Shaping an antibody Fv against a YozE SAM-like domain

The target is a YozE SAM-like domain-containing protein from Bacillaceae: MTFKQWILQYINEDSPIGDLARDNKVDPKFPDSNSYEELYSYLFSQNASHLCLQSFEKAWQLYKSTATNA

The starting binder, numbered sequentially along each chain, is: VH: EVQLLESGGGVVQPGGSLRLSCAASGFTFSKHIMNWVRQAPGRGLEWVSAISNYGDNTYYADSVKGRFTISRDNSKNTLYLQMNSLRAEDTAVYYCAKLDLLRPEGIGTFVFGYWGQGTLVTVSS VL: DIVMTQSPLSLPVTPGEPASISCRSSQSLLHFDDNSALDWYLQKPGQSPQLLIYLSSKRFSGVPDRFSGSGSGTDFTLKISRVEAEDVGVYYCMQLLQPQGTFGQGTRLEIK

Modelled complex:
């Protein structure tokens, strides 16, 4: 399961991770990827705020811990 | 290993045009932001332009906006810089540069980790 | 654009003595968790730039511990505790908080 697919479970959460999930859902260019570097590079290249990048970092760590245990 | 090889530099008159190329290898080109940085003879480094992974966002220094166009062809692993309306102050070595993503303690930050050897552009009347 | 201002621009040093270079940004460079997105590069004669310090204070792999960085927000300092002959070159501070980056003017360090 890619990060793009995984984060959709948070789409109804009133939180920074939920905001990222909603942004992901409406962005057809968001990488369907398991590569941290590709995903971070994409967000940075779209001029994402540091709050968005921080939210991504937290979501990524949760994704890696969950995917590893799956 | 990451390799970046610039080409297309030369001597042109003011008002002229040049197209620089950078052949990339040793990494997945389409997953990375690419940059041009220049250095005038005897002068400091100047960031010139950046382009997103898929080419959909571009960024330019104020000194080159409207005259330079950055582009990429991910199928050829090649970065380009189209330089139009060249001026004497554009004389410089032009470097292709790749960002490296560092994550100390889970904090992502980009640095310039890889540079080409550069290609010289001389604008003289 | 974020303007980066270095001081001094020329720094002649006697070998074995300390050196200090300052960098000021026109805007805050605060990044995650109180880190600042300020990097230091060294360009030795005839070479491409090499990274010394990132996130204002973190030494890059292989950089000797005589190099240290400090500062936060808008004011930053690079220090060399004991200058050696191989430290000759031009030192640049650089910000890349967003895709549009900027370099400082450079500080030329020379042996007296």
């Amino acid at each position: 399961m890619t990060f793009k697919q995984w984060i959709l479970q948070y789409i109804n959460e009133d939180s920074p991770i939920g905001d990222l999930a909603r942004d992901n859902k409406v962005d057809p260019k968001f990488p369907d990827s398991n590569s941290y570097e590709e995903l971070y590079s994409y967000l940075f290249s779209q001029n994402a705020s540091h709050l968005c990048l921080q939210s991504f970092e937290k979501a990524w760590q949760l994704y890696k811990s969950t995917a590893t245990n799956a | 290993e990451v390799q970046l090889l610039e080409s297309g530099g030369g001597v042109v008159q003011p008002g002229g045009s040049l197209r620089l190329s950078c052949a990339a290898s040793g990494f997945t080109f389409s997953k990375h932001i690419m940059n041009w940085v220049r250095q005038a003879p005897g002068r400091g480094l100047e960031w010139v332009s950046a382009i997103s992974n898929y080419g959909d966002n571009t960024y330019y220094a104020d000194s080159v906006k409207g005259r330079f166009t950055i582009s990429r062809d991910n199928s050829k692993n090649t970065l380009y810089l189209q330089m139009n309306s060249l001026r004497a102050e554009d004389t410089a070595v032009y470097y292709c540069a790749k960002l490296d993503l560092l994550r100390p303690e889970g904090i992502g930050t980009f640095v310039f980790g890889y540079w080409g050897q550069g290609t010289l552009v001389t604008v003289s009347s | 654009d974020i303007v980066m201002t270095q001081s001094p621009l020329s720094l002649p040093v006697t070998p074995g003595e300390p050196a200090s270079i300052s960098c000021r940004s026109s805007q805050s460079l605060l990044h995650f968790d109180d880190n600042s997105a300020l990097d230091w590069y060294l360009q030795k004669p005839g070479q491409s730039p090499q990274l010394l310090i990132y996130l204002s204070s973190k030494r890059f792999s292989g950089v000797p511990d005589r190099f240290s960085g400090s500062g936060s927000g808008t004011d930053f300092t690079l220090k060399i505790s004991r200058v050696e002959a191989e430290d000759v070159g031009v030192y640049y501070c650089m910000q890349l908080l967003q895709p549009q980056g900027t370099f400082g003017q450079g500080t030329r360090l020379e042996i007296k």

All structures and outcomes here are computed predictions, not experimental measurements.

The first step changes heavy-chain Lys31 to Ile and light-chain Pro99 to Lys, and the binder is predicted to hold the target less firmly. Ile31 still rests against target Glu38, while Lys99 keeps proline's contacts with target Phe44 and Asn47 and adds a hydrogen bond to the latter. Heavy-chain Asn53 leaves target Ser41, but the contacts do not clearly explain the decline.

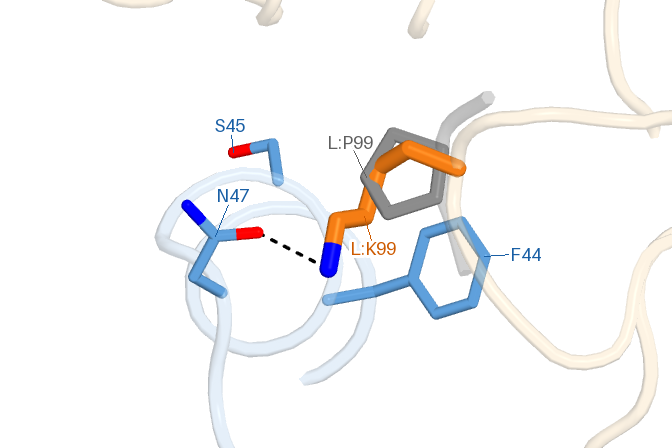
Light-chain Pro99 to Lys beside target Phe44, Ser45 and Asn47, with the old side chain gray, the new one orange and target residues blue. Each close-up shows one of several predicted models, with close polar atoms joined by dashes; the text counts only contacts that most of the models share.

In the variant with heavy-chain Leu101 to Lys and Gly106 to Phe, predicted recognition is far poorer than in the starting design. Leu101 lay against target Tyr36, Glu37 and Tyr40, and Gly106 grazed target Glu57. The variant cannot be placed reliably, so a buried charge or a crowding ring is only a possible cause.

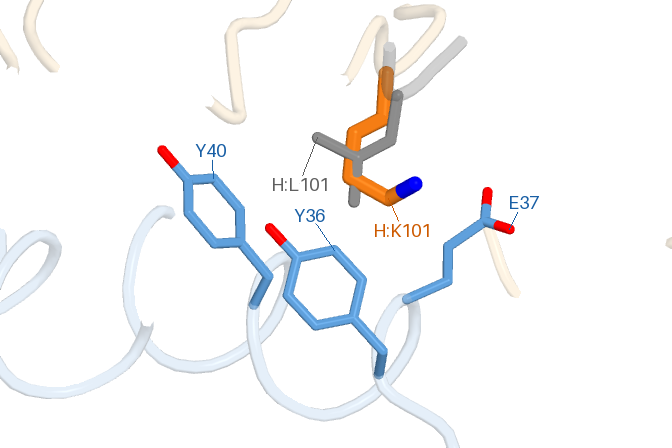
Heavy-chain Leu101 to Lys beside target Tyr36, Glu37 and Tyr40.

Changing heavy-chain Leu101 to Arg and Arg103 to Glu is expected to lower affinity. Of leucine's partners, Arg101 keeps only target Tyr36. Glu103 gives up arginine's hydrogen bond to that tyrosine and its salt bridge to target Glu57, which may repel the new negative charge. Heavy-chain Glu105 settles against target Tyr36 and Trp60, apparently without compensating.

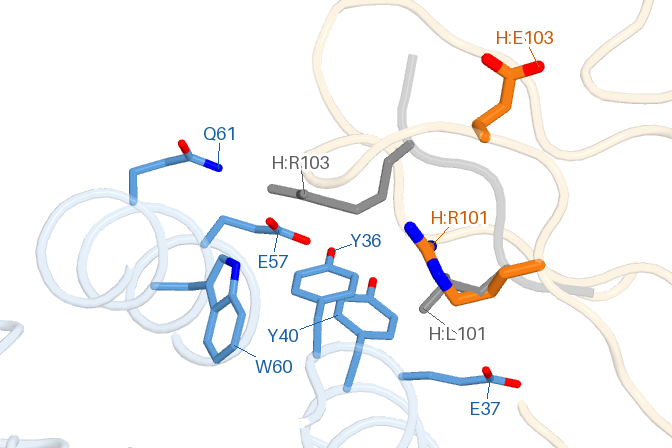
Heavy-chain Leu101 to Arg and Arg103 to Glu near target Tyr36, Glu37, Tyr40 and Glu57.

After changing heavy-chain Asp56 to Gly and Arg103 to Lys, the modelled binder holds on more loosely than the starting design, still the best design so far. Glycine forfeits aspartate's salt bridge to target Lys29 and hydrogen bond to target Gln46. Lys103 touches target Tyr36 but makes none of arginine's polar links, and heavy-chain Tyr54 leaves target Pro31 and Tyr42.

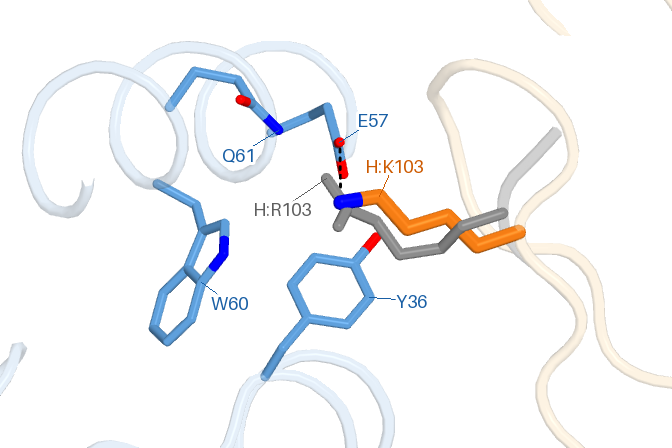
Heavy-chain Arg103 to Lys near target Tyr36, Glu57 and Trp60.

If light-chain Gln98 is changed to Arg, predicted binding goes up. Glutamine offered a hydrogen bond to target Asn47. Arginine keeps it, bonds to the backbone of target Asn47 and Ala48, and lies along that loop as far as Ser49. Its length and hydrogen-bond donors probably suit the loop's carbonyl oxygens. This replacement is carried forward.

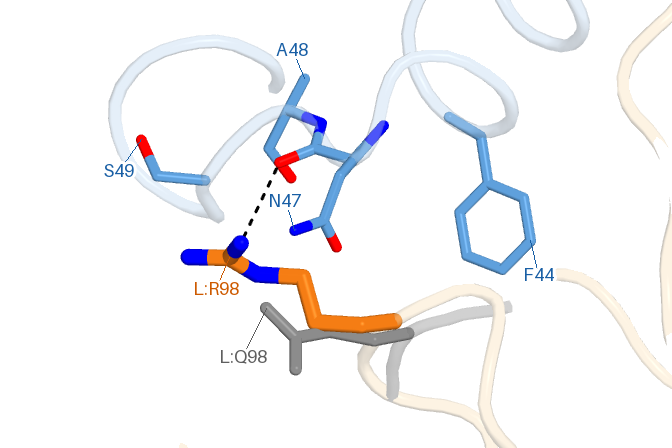
Light-chain Gln98 to Arg beside target Asn47, Ala48 and Ser49.

For heavy-chain Ile33 to Tyr with light-chain Leu96 to Pro, the computed verdict is much weaker binding. Both old side chains touched target Phe44, and Ile33 also met target Ser41 and Ser45. No dependable arrangement emerges for the variant. Tyrosine's hydroxyl may fit poorly, or proline may distort its loop.

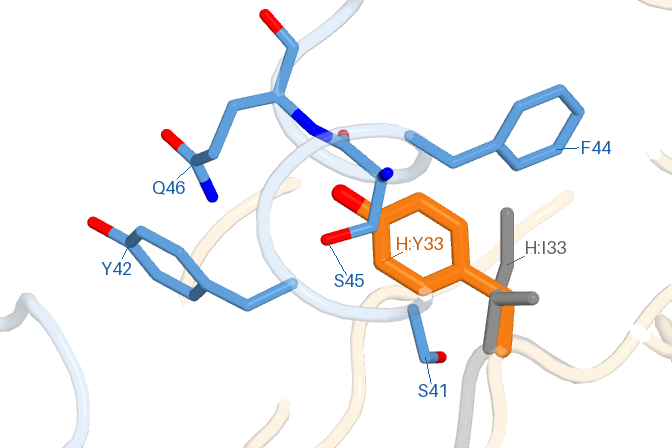
Heavy-chain Ile33 to Tyr, laid onto the earlier design's pose, near target Ser41, Phe44 and Ser45.

With heavy-chain Ile33 to Phe and light-chain Asp33 to Glu, the binder is predicted to hold the target more firmly. The phenyl ring covers target Ser41, Phe44 and Ser45, whereas glutamate loses aspartate's hydrogen bond to target Gln54. The backbone of heavy-chain Gly108 gains hydrogen bonds to target Tyr36 and Glu57. A snugger fit against the helix is plausible, though neither replacement is tested alone. Both are kept.

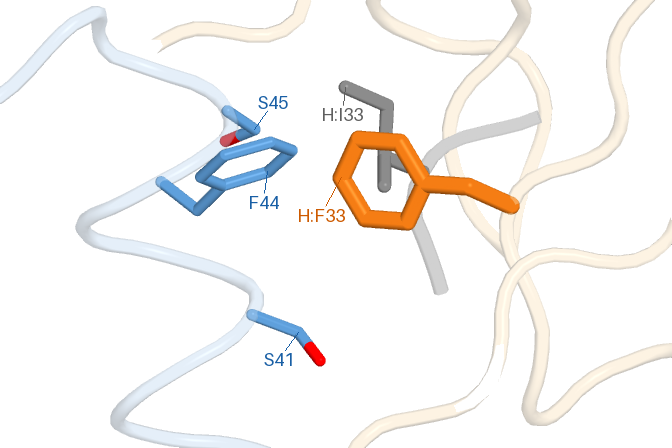
Heavy-chain Ile33 to Phe beside target Ser41, Phe44 and Ser45.

In the variant with light-chain Leu96 to Tyr and Pro99 to Ser, predicted recognition is poorer than in the best design so far. Tyr96 meets target Phe44 more fully than leucine did, but Ser99 trades proline's contact with that ring for a hydrogen bond to target Asn47. Losing proline's rigidity may outweigh these gains.

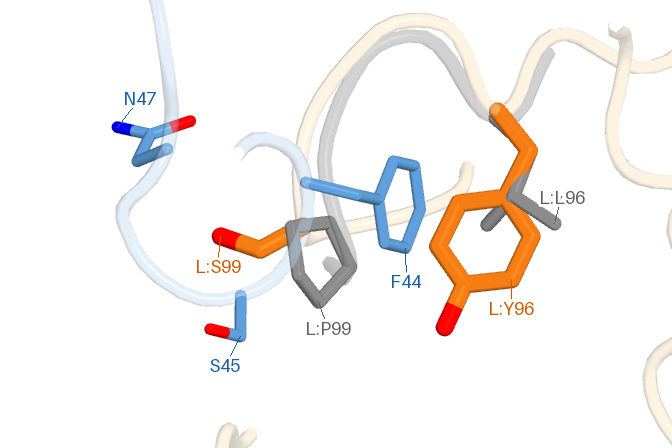
Light-chain Leu96 to Tyr and Pro99 to Ser near target Phe44 and Asn47.

Changing heavy-chain Arg103 to Ser is expected to lower affinity. Arginine leaned on target Tyr36, which the short serine hardly reaches, and heavy-chain Phe33 slips off target Ser41. Since arginine had no salt bridge in the best design so far, its value here probably includes covering the tyrosine.

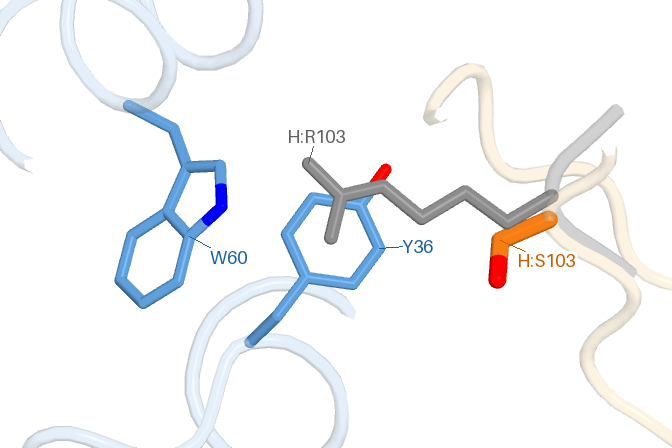
Heavy-chain Arg103 to Ser near target Tyr36 and Trp60.

After changing heavy-chain Tyr59 to Phe and Leu101 to Asn, the modelled binder holds on far more loosely. Phe59 stays against target Ser45 but lacks the hydroxyl that bonded to its backbone. Polar Asn101 only skims target Tyr36 and Tyr40, where leucine fitted closely. Either loss could account for the fall.

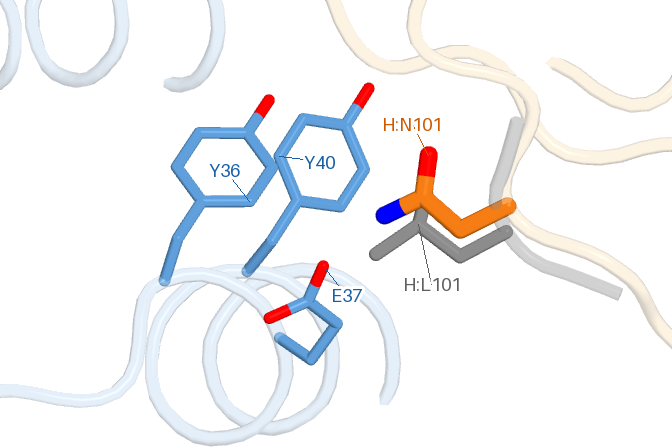
Heavy-chain Leu101 to Asn beside target Tyr36, Glu37 and Tyr40.

If heavy-chain Leu101 to Ile and light-chain His31 to Leu are applied, predicted binding goes down. Isoleucine, branching nearer the backbone, keeps target Glu37 but misses Tyr36 and Tyr40. Leu31 merely brushes target His50, and this position's hydrogen bonds to target Tyr40 and Gln54 vanish. Heavy-chain Arg103 regains its polar links to target Tyr36 and Glu57, seemingly too little to compensate.

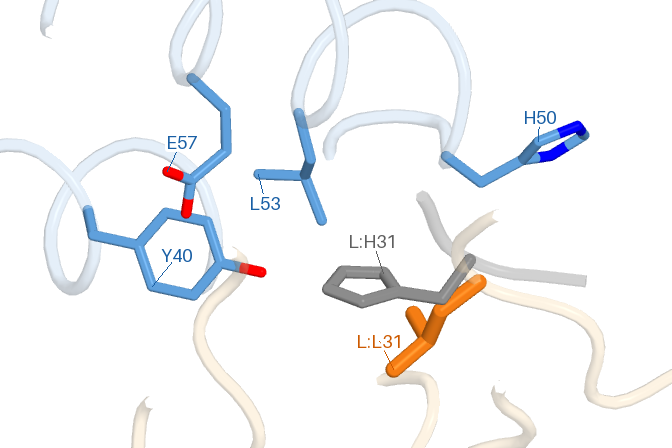
Light-chain His31 to Leu near target Tyr40, His50 and Leu53.

For heavy-chain His32 to Asn with light-chain Phe32 to Ile, the computed verdict is stronger binding. Neither histidine nor asparagine makes a lasting contact. Isoleucine keeps target Gln54 and Glu57 and exchanges target Lys58 for Leu53, a natural hydrophobic partner. Nearby, light-chain Leu30 reaches target His50, and the light-chain Glu33 backbone bonds to target Gln54. This suggests a better-seated loop, although the heavy-chain replacement may contribute indirectly. Both are carried forward.

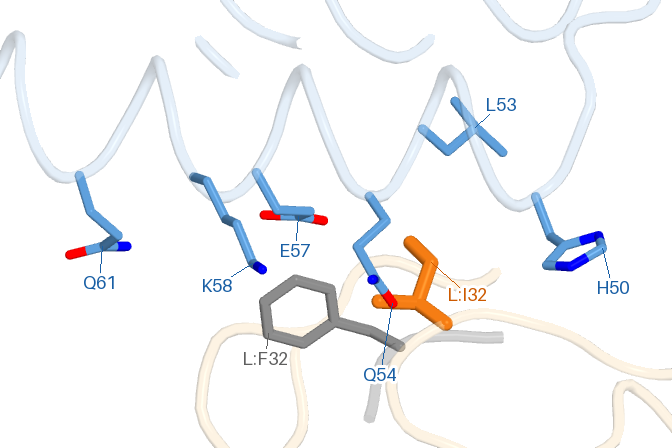
Light-chain Phe32 to Ile beside target Leu53, Gln54, Glu57 and Lys58.

With heavy-chain Gly55 to Glu and Gly113 to Ala, the binder is predicted to hold the target about as firmly. Neither glycine had a stable target partner. Glu55 now touches target Lys29 without a salt bridge, Ala113 stays clear, and heavy-chain Tyr54 returns to target Pro31 and Tyr42. These contacts seem to add little, and neither replacement is kept.

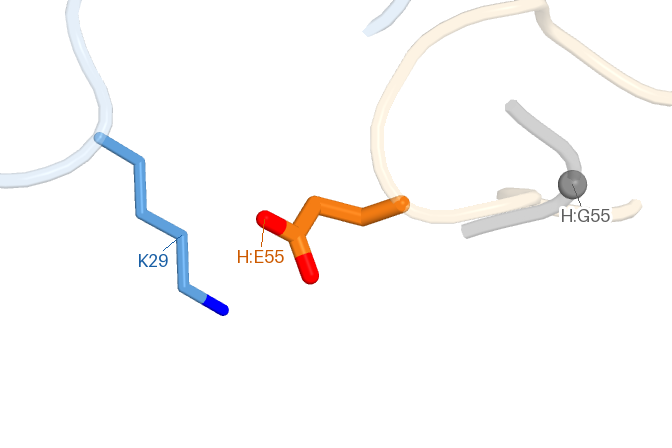
Heavy-chain Gly55 to Glu near target Lys29, with the old binder laid onto the new pose.

In the variant with only heavy-chain Gly113 to Ala, predicted recognition about equals that of the best design so far. Neither residue engages the target, so the added methyl group appears tolerated. It is not carried forward.

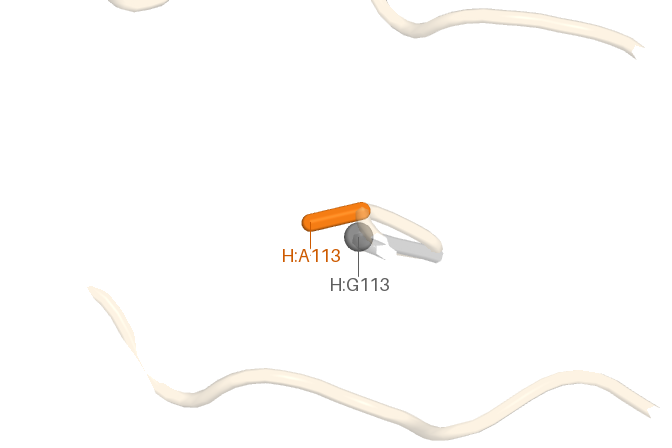
Heavy-chain Gly113 to Ala, with no target residue close enough to draw.

Changing heavy-chain Arg103 to Lys and light-chain Ile32 to Phe is expected to lower affinity. Lys103 stays against target Tyr36 and adds a salt bridge to target Glu37. Phe32 misses target Leu53, and the neighboring light-chain links from Leu30 to target His50 and from Glu33 to target Gln54 disappear. The bulkier ring may unseat that loop, but lysine may share the cost.

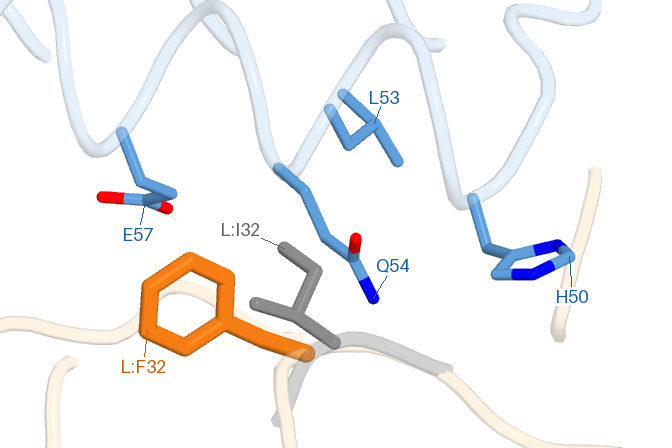
Light-chain Ile32 to Phe near target His50, Leu53, Gln54 and Glu57.

The best design overall combines heavy-chain His32 to Asn and Ile33 to Phe with light-chain Phe32 to Ile, Asp33 to Glu and Gln98 to Arg. Its interface is modelled with confidence, and it is predicted to bind far better than the start.

Its sequence is: VH: EVQLLESGGGVVQPGGSLRLSCAASGFTFSKNFMNWVRQAPGRGLEWVSAISNYGDNTYYADSVKGRFTISRDNSKNTLYLQMNSLRAEDTAVYYCAKLDLLRPEGIGTFVFGYWGQGTLVTVSS VL: DIVMTQSPLSLPVTPGEPASISCRSSQSLLHIEDNSALDWYLQKPGQSPQLLIYLSSKRFSGVPDRFSGSGSGTDFTLKISRVEAEDVGVYYCMQLLRPQGTFGQGTRLEIK

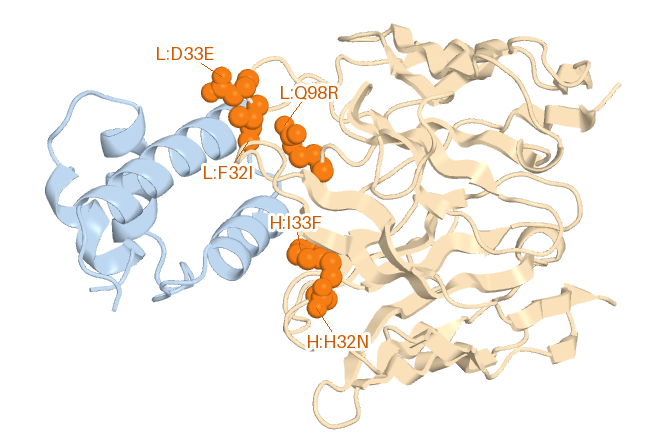
The final complex, with the target pale blue, the binder pale orange and side chains that differ from the start as orange spheres.

The predictions favor a binder that covers the target helix from Tyr36 to Ser45 with well-fitted hydrophobic side chains. Heavy-chain Leu101 meets target Tyr36 and Tyr40, while heavy-chain Phe33 and Phe110 and light-chain Pro99 gather around target Phe44. On the next target helix, aliphatic light-chain Ile32 appears to suit Leu53. Hydrogen bonds complete the fit, from the heavy-chain Gly108 backbone to target Tyr36, Tyr40 and Glu57, and from heavy-chain Asn57 and Tyr59 to target Gln46 and Ser45, respectively.

The clearest preferences, each isolated by a single replacement, are arginine at light-chain 98, against the target's Asn47 loop, and arginine at heavy-chain 103, over target Tyr36. Paired replacements argue more tentatively against charged, polar or beta-branched residues at heavy-chain 101, and against disturbing light-chain Leu96 and Pro99. An added hydrogen bond or salt bridge does not reliably raise predicted affinity when close contacts are lost elsewhere.